The surface this binder covers is a patch of loops, helix residues and a little strand on an NADPH-dependent FMN reductase-like domain-containing protein from Chloroflexota. The binder, a 73-residue minibinder, meets it with two helices.

Target: MKVVGICGSPRKGNTEWMLRKLLEGAAKAGAETELILLREKNIRWCDGCLSCEAGGKRRKGVCRIQDDMQEIYPRLVEAGGLAFGTPVYFELLSGQLKNFMDRTCPIWPKLELKRVVGIAVAEEGIGKAVDNLKTYSNLCGMLWVGSVTALAKTPKQVSQDKNVEGRLERLGRKLVSASKA

Starting binder: SEFTAEELREMIEQLRERIQELQERIERFERVAKETKDKEEARQLREIIKNAQARIKQAQGRVKAVMRELREQ

In silico complex, binder last:
């Protein structure tokens, strides 16, 4: 069973660290894991052409934009569990993660019944970031398993928090257990 | 008029396909909700079904409005 982590941070830091610890917990529970760092991918904005919609009129399930999203689609469809991580910008999820979510339009029905967890890191407050992830999950027909959030003002500050580390490991194991049900 | 008759007919067809997809989603999720023993998952499945039903109602209303505009051309 595969678990795919999606990191929406534009920089290396707490969000990526948290996702890696969650994925370590998933791996200990027997999952194959991978982490996709969106900052390392060339993913253009959705242009709204809608060619990926409508089953009989357009190429359903295919986006015409040829970029790194094309290699990611099958990895998402194959995954049994997904983990999304975001820094909190303006009390919302990051623009990188939102851009990624827009680009899942061709395949979003194939995400049905997958289990999903969320991670959010903020300097002062989480705002709507976890709600953003839950809203996307609900729309795609995925089942929310849980989240871990943290407050941090500096890079690597979260890595010094053994409580957060333990919660991340447990959430990763829970994601795998829920995905087998 | 902002749209041609051809465009209006295409909009109707797309809305009806969307309604059918949502109906099929509801059927799948109802089957899963009937079988799940996890109360939190059941709650989430019911919420997803309710949202899909609301979207069907909205799409059906849009079909009627577009058909009315098409008849007036």
């Amino acid at each position: 069973m595969k678990v795919v982590g999606i990191c929406g941070s534009p920089r290396k830091g707490n969000t990526e660290w948290m996702l890696r610890k969650l994925l370590e917990g998933a791996a200990k529970a027997g999952a194959e894991t991978e982490l996709i760092l969106l900052r390392e991918k060339n993913i253009r904005w959705c242009d709204g052409c809608l060619s990926c919609e409508a089953g009989g009129k357009r190429r359903k399930g295919v986006c015409r934009i040829q970029d790194d999203m094309q290699e990611i689609y099958p990895r998402l469809v194959e995954a049994g569990g997904l983990a999304f991580g975001t820094p909190v910008y303006f009390e919302l999820l990051s623009g990188q993660l939102k851009n990624f979510m827009d680009r899942t339009c061709p395949i979003w029905p194939k995400l049905e019944l997958k289990r999903v967890v969320g991670i959010a890191v903020a300097e002062e407050g989480i705002g709507k970031a976890v709600d953003n992830l839950k809203t996307y999950s609900n729309l795609c027909g995925m089942l929310w398993v849980g989240s871990v959030t943290a407050l941090a003002k500096t890079p690597k500050q979260v890595s010094q928090d053994k409580n957060v580390e333990g919660r991340l490991e447990r959430l990763g194991r829970k994601l795998v257990s829920a995905s087998k049900a | 008029s902002e749209f041609t008759a051809e465009e209006l007919r295409e909009m109707i067809e797309q809305l009806r396909e969307r309604i059918q997809e949502l109906q099929e989603r509801i059927e799948r999720f109802e089957r899963v909700a009937k079988e799940t023993k996890d109360k939190e998952e059941a709650r989430q499945l019911r919420e997803i079904i309710k949202n899909a039903q609301a979207r069907i109602k909205q799409a059906q209303g849009r079909v009627k409005a577009v058909m009315r505009e098409l008849r007036e051309q």

All structures and changes in binding here are predictions, not measurements. Each variant is built on and compared with the baseline, the best design so far. Substitutions are always in the binder.

## Variant 1

With glutamine 14 to threonine, arginine 28 to glutamate and phenylalanine 29 to methionine, predicted binding drops sharply. No reliable pose emerges. In the baseline's first helix, Gln14 has no stable partner, Arg28 pairs with target Glu112, and Phe29 lies against target Glu112, Leu113 and Gly141. Charge repulsion and the missing ring could both hurt.

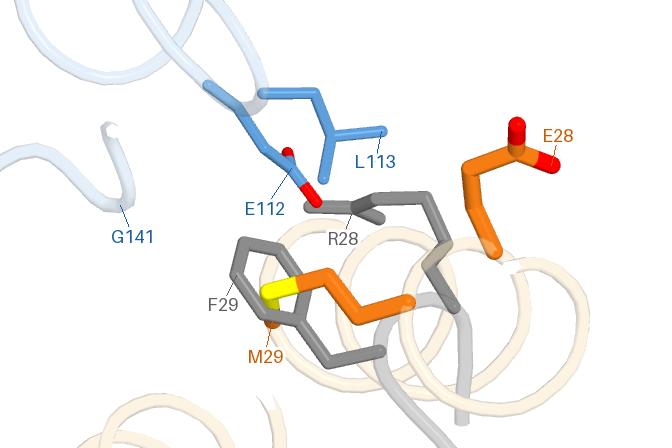
Phenylalanine 29 to methionine and arginine 28 to glutamate near target Glu112, Leu113 and Gly141, with old side chains gray, new ones orange and target residues blue. Here and below, any dashes link polar atoms that lie close in one sampled model; the text goes by what most predictions agree on, which may be fewer bonds.

## Variant 2

Carrying glutamate 13 to glutamine, glutamate 47 to isoleucine and isoleucine 48 to serine, the binder is predicted to bind far worse. Its placement becomes uncertain. Both glutamates were peripheral, whereas Ile48, on the second helix, covered target Gly141. A small, polar serine probably leaves that spot exposed.

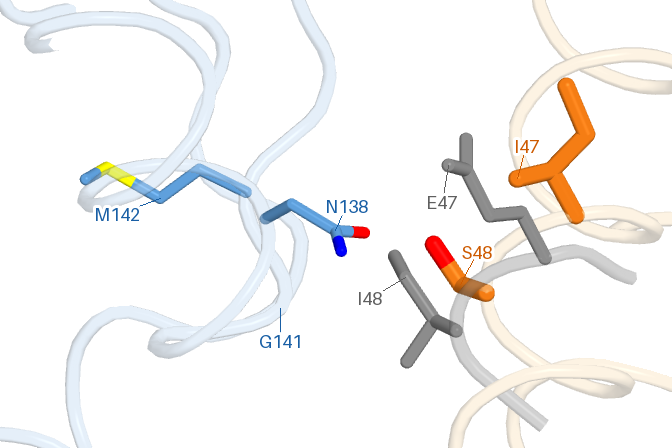
Isoleucine 48 to serine and glutamate 47 to isoleucine near target Asn138 and Gly141.

## Variant 3

The binder bearing glutamate 13 to threonine, glutamate 17 to aspartate and valine 32 to alanine is expected to stick about as well as the baseline. Position 13 remains free, 17 loses only a glancing contact with target Gly56, and Ala32 still reaches target Leu113.

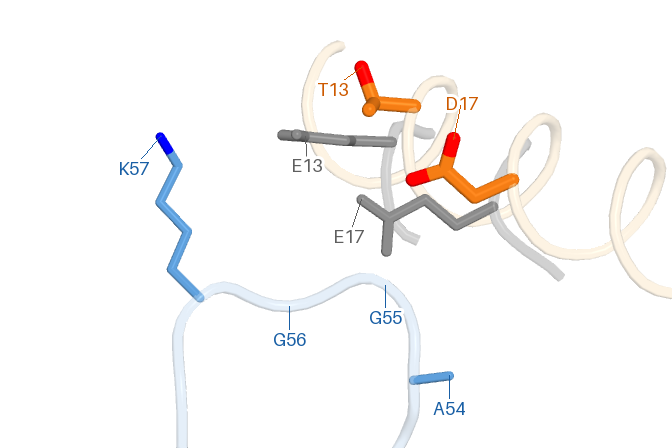
Glutamate 17 to aspartate and glutamate 13 to threonine near target Ala54, Gly56 and Lys57.

## Variant 4

With glutamate 13 to arginine, arginine 25 to tyrosine and leucine 45 to methionine, the modelled association is weaker. Position 13 stays unengaged, and Met45 keeps leucine's contact with target Leu143. The likelier cause is losing Arg25, which rests on target Trp108, forms a salt bridge with Glu112 and hydrogen-bonds to the backbone of Leu139 and Cys140. Tyrosine retains only the Trp108 contact.

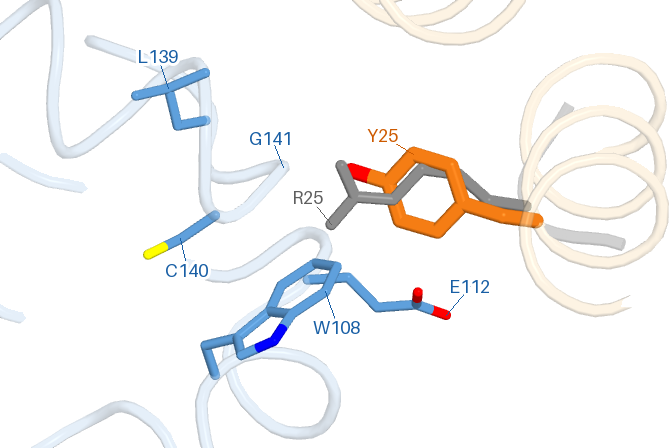
Arginine 25 to tyrosine near target Trp108, Glu112, Leu139 and Cys140.

## Variant 5

For predicted binding, combining glutamate 10 to aspartate, arginine 25 to isoleucine and isoleucine 48 to tyrosine is detrimental. The complex cannot be placed reliably. Glu10 had no regular partner, but isoleucine cannot supply Arg25's polar bonds, and tyrosine may be too bulky over target Gly141.

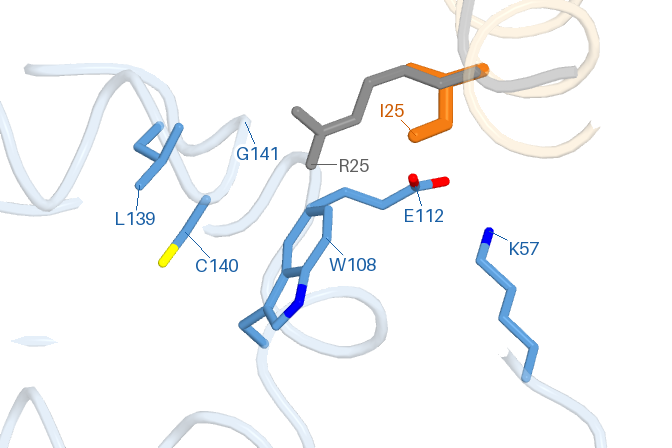
Arginine 25 to isoleucine near target Trp108, Glu112, Leu139 and Cys140.

## Variant 6

After leucine 45 to phenylalanine and isoleucine 48 to threonine, computed binding falls steeply, leaving no dependable pose. These residues, a helical turn apart, covered target Leu143 and Gly141. A larger ring beside a smaller, more polar residue may spoil that fit.

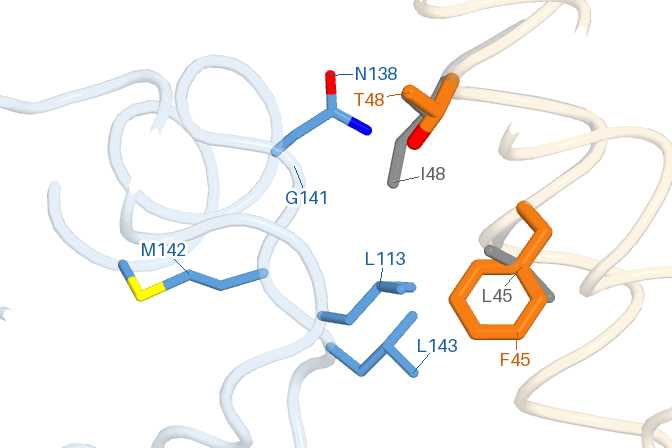
Isoleucine 48 to threonine and leucine 45 to phenylalanine, overlaid on the baseline pose near target Gly141 and Leu143.

## Variant 7

Carrying glutamate 10 to tyrosine, phenylalanine 29 to aspartate and isoleucine 48 to valine, the binder is predicted to bind much less well. Its position is unresolved. Residue 10 was off the interface, but the other two shared target Gly141. Both shrink, and Asp29 would bring negative charge toward target Glu112.

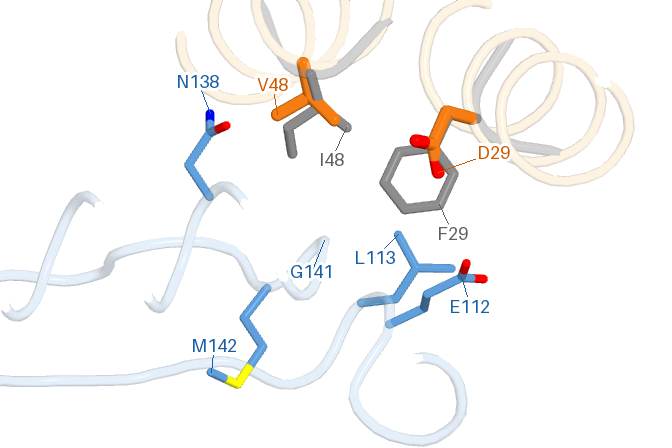
Phenylalanine 29 to aspartate and isoleucine 48 to valine, overlaid on the baseline pose near target Glu112, Leu113 and Gly141.

## Variant 8

The binder bearing arginine 28 to glutamate, phenylalanine 29 to tyrosine and glutamate 47 to leucine is expected to hold far more weakly. No convincing pose appears. Glu47 only grazed target Asn138. Since a ring survives at 29, suspicion falls on the charge reversal facing target Glu112, though tyrosine's hydroxyl may also fit badly.

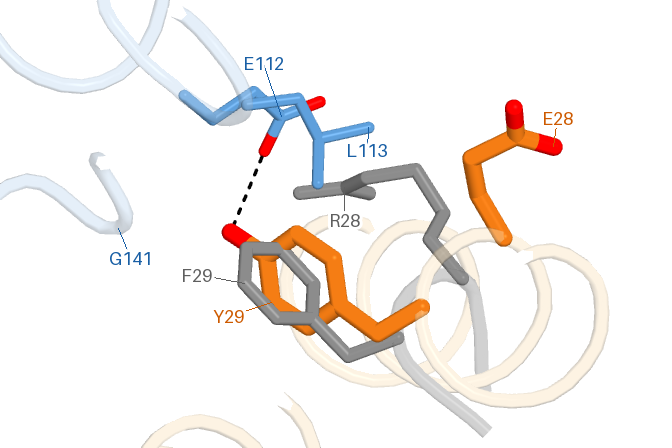
Phenylalanine 29 to tyrosine and arginine 28 to glutamate near target Glu112, Leu113 and Gly141.

## Variant 9

With glutamate 41 to aspartate and isoleucine 48 to leucine, the modelled association is stronger, and this becomes the baseline. Asp41 keeps the salt bridge to target Arg115 while giving up contact with Leu143. Leu48 covers target Asn138 as well as Gly141, although Arg25 loses some packing against target Glu112. Leucine's branching may suit this spot better, but neither substitution is tested alone.

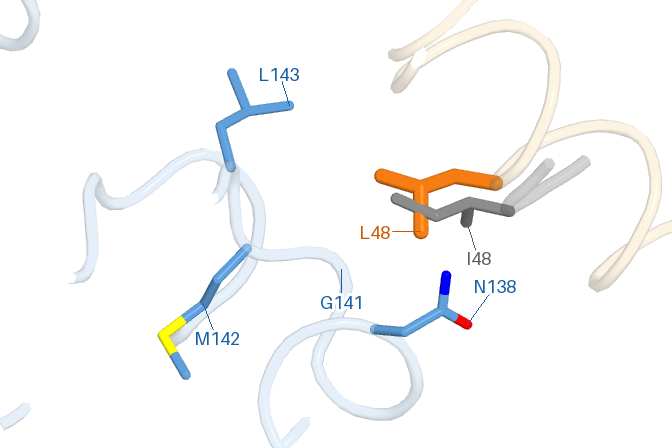
Isoleucine 48 to leucine near target Asn138, Gly141 and Leu143.

## Variant 10

Together, phenylalanine 29 to arginine, glutamine 44 to phenylalanine and leucine 45 to methionine are severely detrimental to predicted binding. The binder shifts to another pose, where Arg29 and Met45 lack stable partners and Phe44 merely brushes target Lys57. Gln44 had lain against target Leu143 and Trp144, hydrogen-bonding to the latter's backbone, which a phenyl ring cannot do.

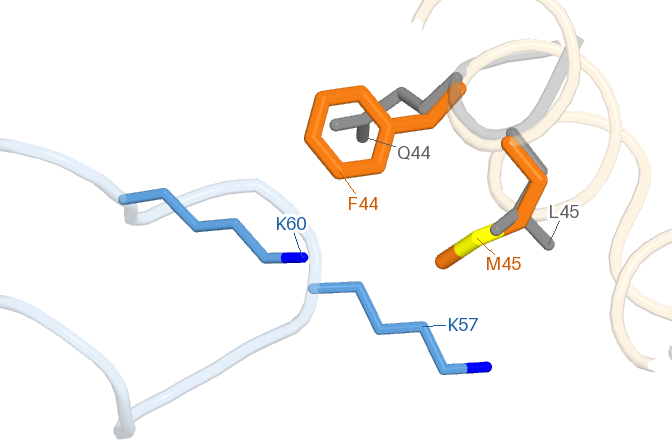
Glutamine 44 to phenylalanine and leucine 45 to methionine near target Lys57 and Lys60, with the old binder overlaid on the new pose.

## Variant 11

After leucine 15 to asparagine, aspartate 41 to leucine and asparagine 51 to serine, computed binding drops heavily. Leu41 trades the salt bridge with target Arg115 for contact with Leu143, and binder Val32, Gln44 and Leu45 each lose packing. Ser51 gains a hydrogen bond to target Asn138, apparently too little compensation. Position 15 stays off the target, so asparagine there might instead unsettle the binder's fold.

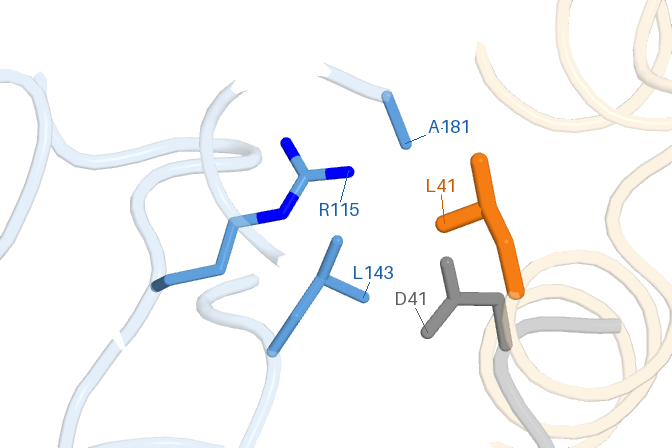
Aspartate 41 to leucine near target Arg115 and Leu143.

## Variant 12

Carrying glutamate 13 to serine and glutamine 14 to alanine, the binder is predicted to bind like the baseline. Position 13 remains unpartnered, position 14 stops grazing target Ala54, and binder Val32 slips off target Leu113. Those contacts seem to matter little.

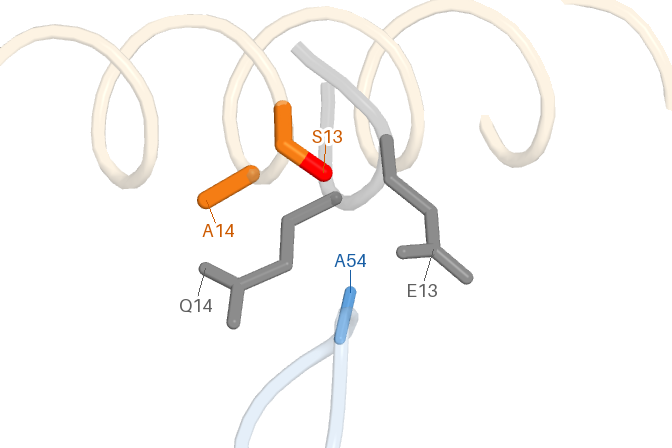
Glutamine 14 to alanine and glutamate 13 to serine near target Ala54.

## Variant 13

The binder bearing glutamate 17 to asparagine, glutamate 21 to alanine and arginine 28 to lysine is expected to stick far better, and becomes the baseline. Both glutamates give up salt bridges with target Lys60. Instead, Asn17 hydrogen-bonds to the backbone of target Glu53 and lies against Arg58 and Arg59, while Ala21 meets target Trp108. Lys28 preserves the bridge to target Glu112 and reaches Leu113, which binder Val32 leaves.

Binder Gln14 also gains target Leu50 and Glu53, and binder Arg18 pairs with that glutamate. Shorter, neutral side chains may let the first helix settle closer, though the credit cannot be divided.

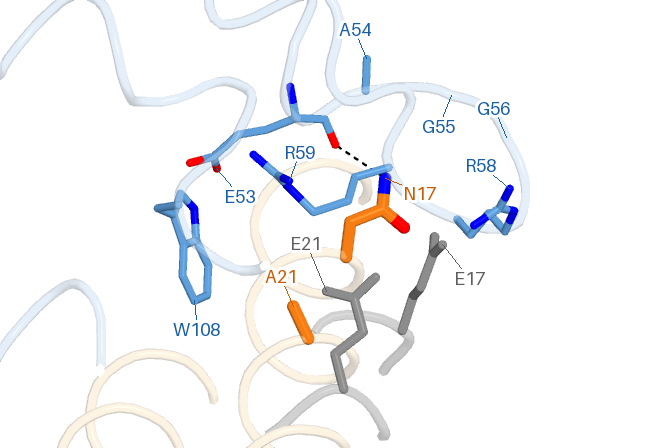
Glutamate 17 to asparagine and glutamate 21 to alanine near target Glu53, Arg58, Arg59 and Trp108.

## Variant 14

With arginine 25 to histidine, aspartate 41 to histidine and glutamine 44 to isoleucine, the modelled association is much weaker. No pose is trustworthy. Three polar anchors are replaced at once: Arg25's network around target Glu112, Asp41's bridge to target Arg115 and Gln44's bond to target Trp144. Any could account for the loss.

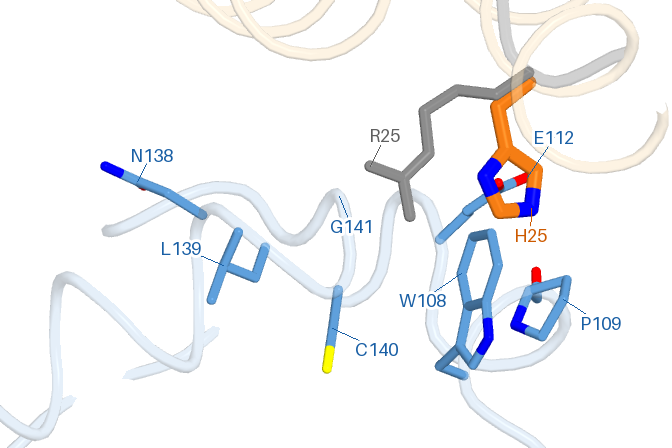
Arginine 25 to histidine, overlaid on the baseline pose near target Trp108, Glu112, Leu139 and Cys140.

## Variant 15

For predicted binding, combining glutamate 10 to isoleucine, glutamine 14 to alanine and arginine 16 to glutamate is beneficial, and all three are carried forward. Previously free, position 10 now skims target Cys49, Leu50 and Ala54. Ala14 keeps target Glu53 but loses Leu50, and position 16 stays unengaged. Binder Glu13 and Lys28 gain packing on target Ala54 and Glu112, respectively. A less polar helix face may suit this loop, though these modest changes do not settle the cause.

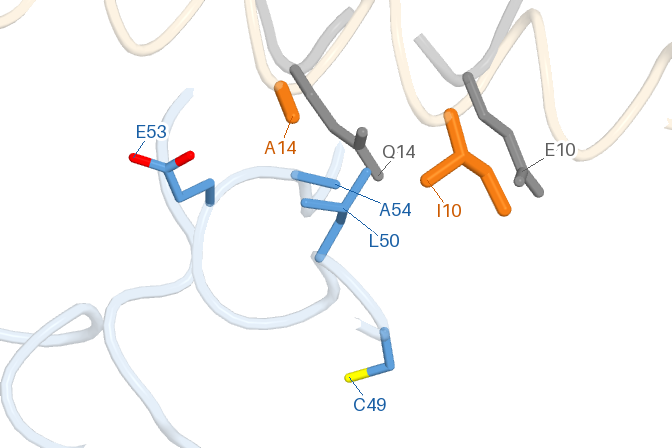
Glutamine 14 to alanine and glutamate 10 to isoleucine near target Cys49, Leu50, Glu53 and Ala54.

## Variant 16

After isoleucine 10 to valine, arginine 18 to glutamine and arginine 25 to isoleucine, computed binding drops. Val10 settles against target Leu50, and binder Ala14 and Asn17 gain packing. However, Gln18 loses the bridge to target Glu53, Ile25 keeps only target Trp108, and binder Glu13 loses its hydrogen bond to target Gly56. The added packing apparently cannot replace those polar bonds.

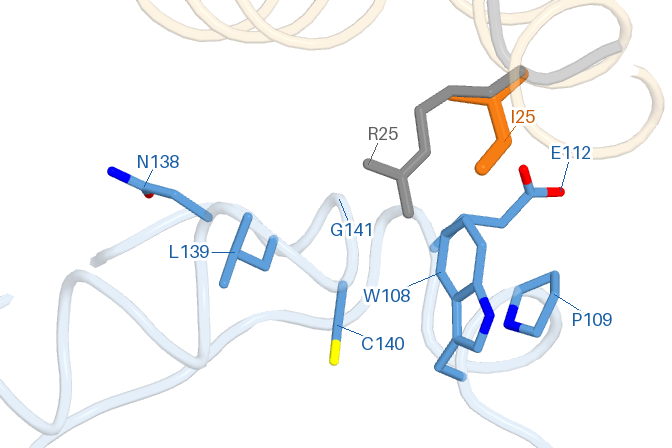
Arginine 25 to isoleucine near target Trp108, Glu112, Leu139 and Cys140.

## What the target wants

The best design is variant 15, which incorporates variants 9 and 13. It has a confidently modelled interface and far better predicted binding than the start.

Final binder: SEFTAEELRIMIEALENRIQALQERIEKFERVAKETKDKEDARQLRELIKNAQARIKQAQGRVKAVMRELREQ

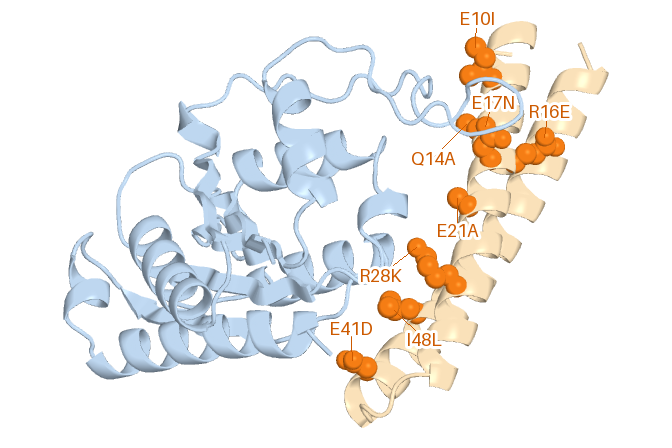
The final complex, with the target pale blue, the binder pale orange and side chains that differ from the start as orange spheres.

On the first helix, the predictions favor arginine at 25, spanning target Trp108, Glu112 and the Leu139–Cys140 backbone, with phenylalanine at 29 over target Leu113 and Gly141. They favor positive charges at 18 and 28, facing target Glu53 and Glu112. Compact, neutral residues suit 17 and 21: asparagine for the target's loop backbone, alanine against its Trp108.

On the second helix, they favor an acid at 41 for target Arg115, glutamine at 44 for the target's Trp144 backbone, and leucines at 45 and 48 over target Leu143, Gly141 and Asn138.

Since substitutions always came in groups, these preferences are inferences. The predictions argue against replacing Arg25 or Phe29, putting an acid at 28, removing the polar anchors at 41 and 44, or making 48 small, polar or aromatic.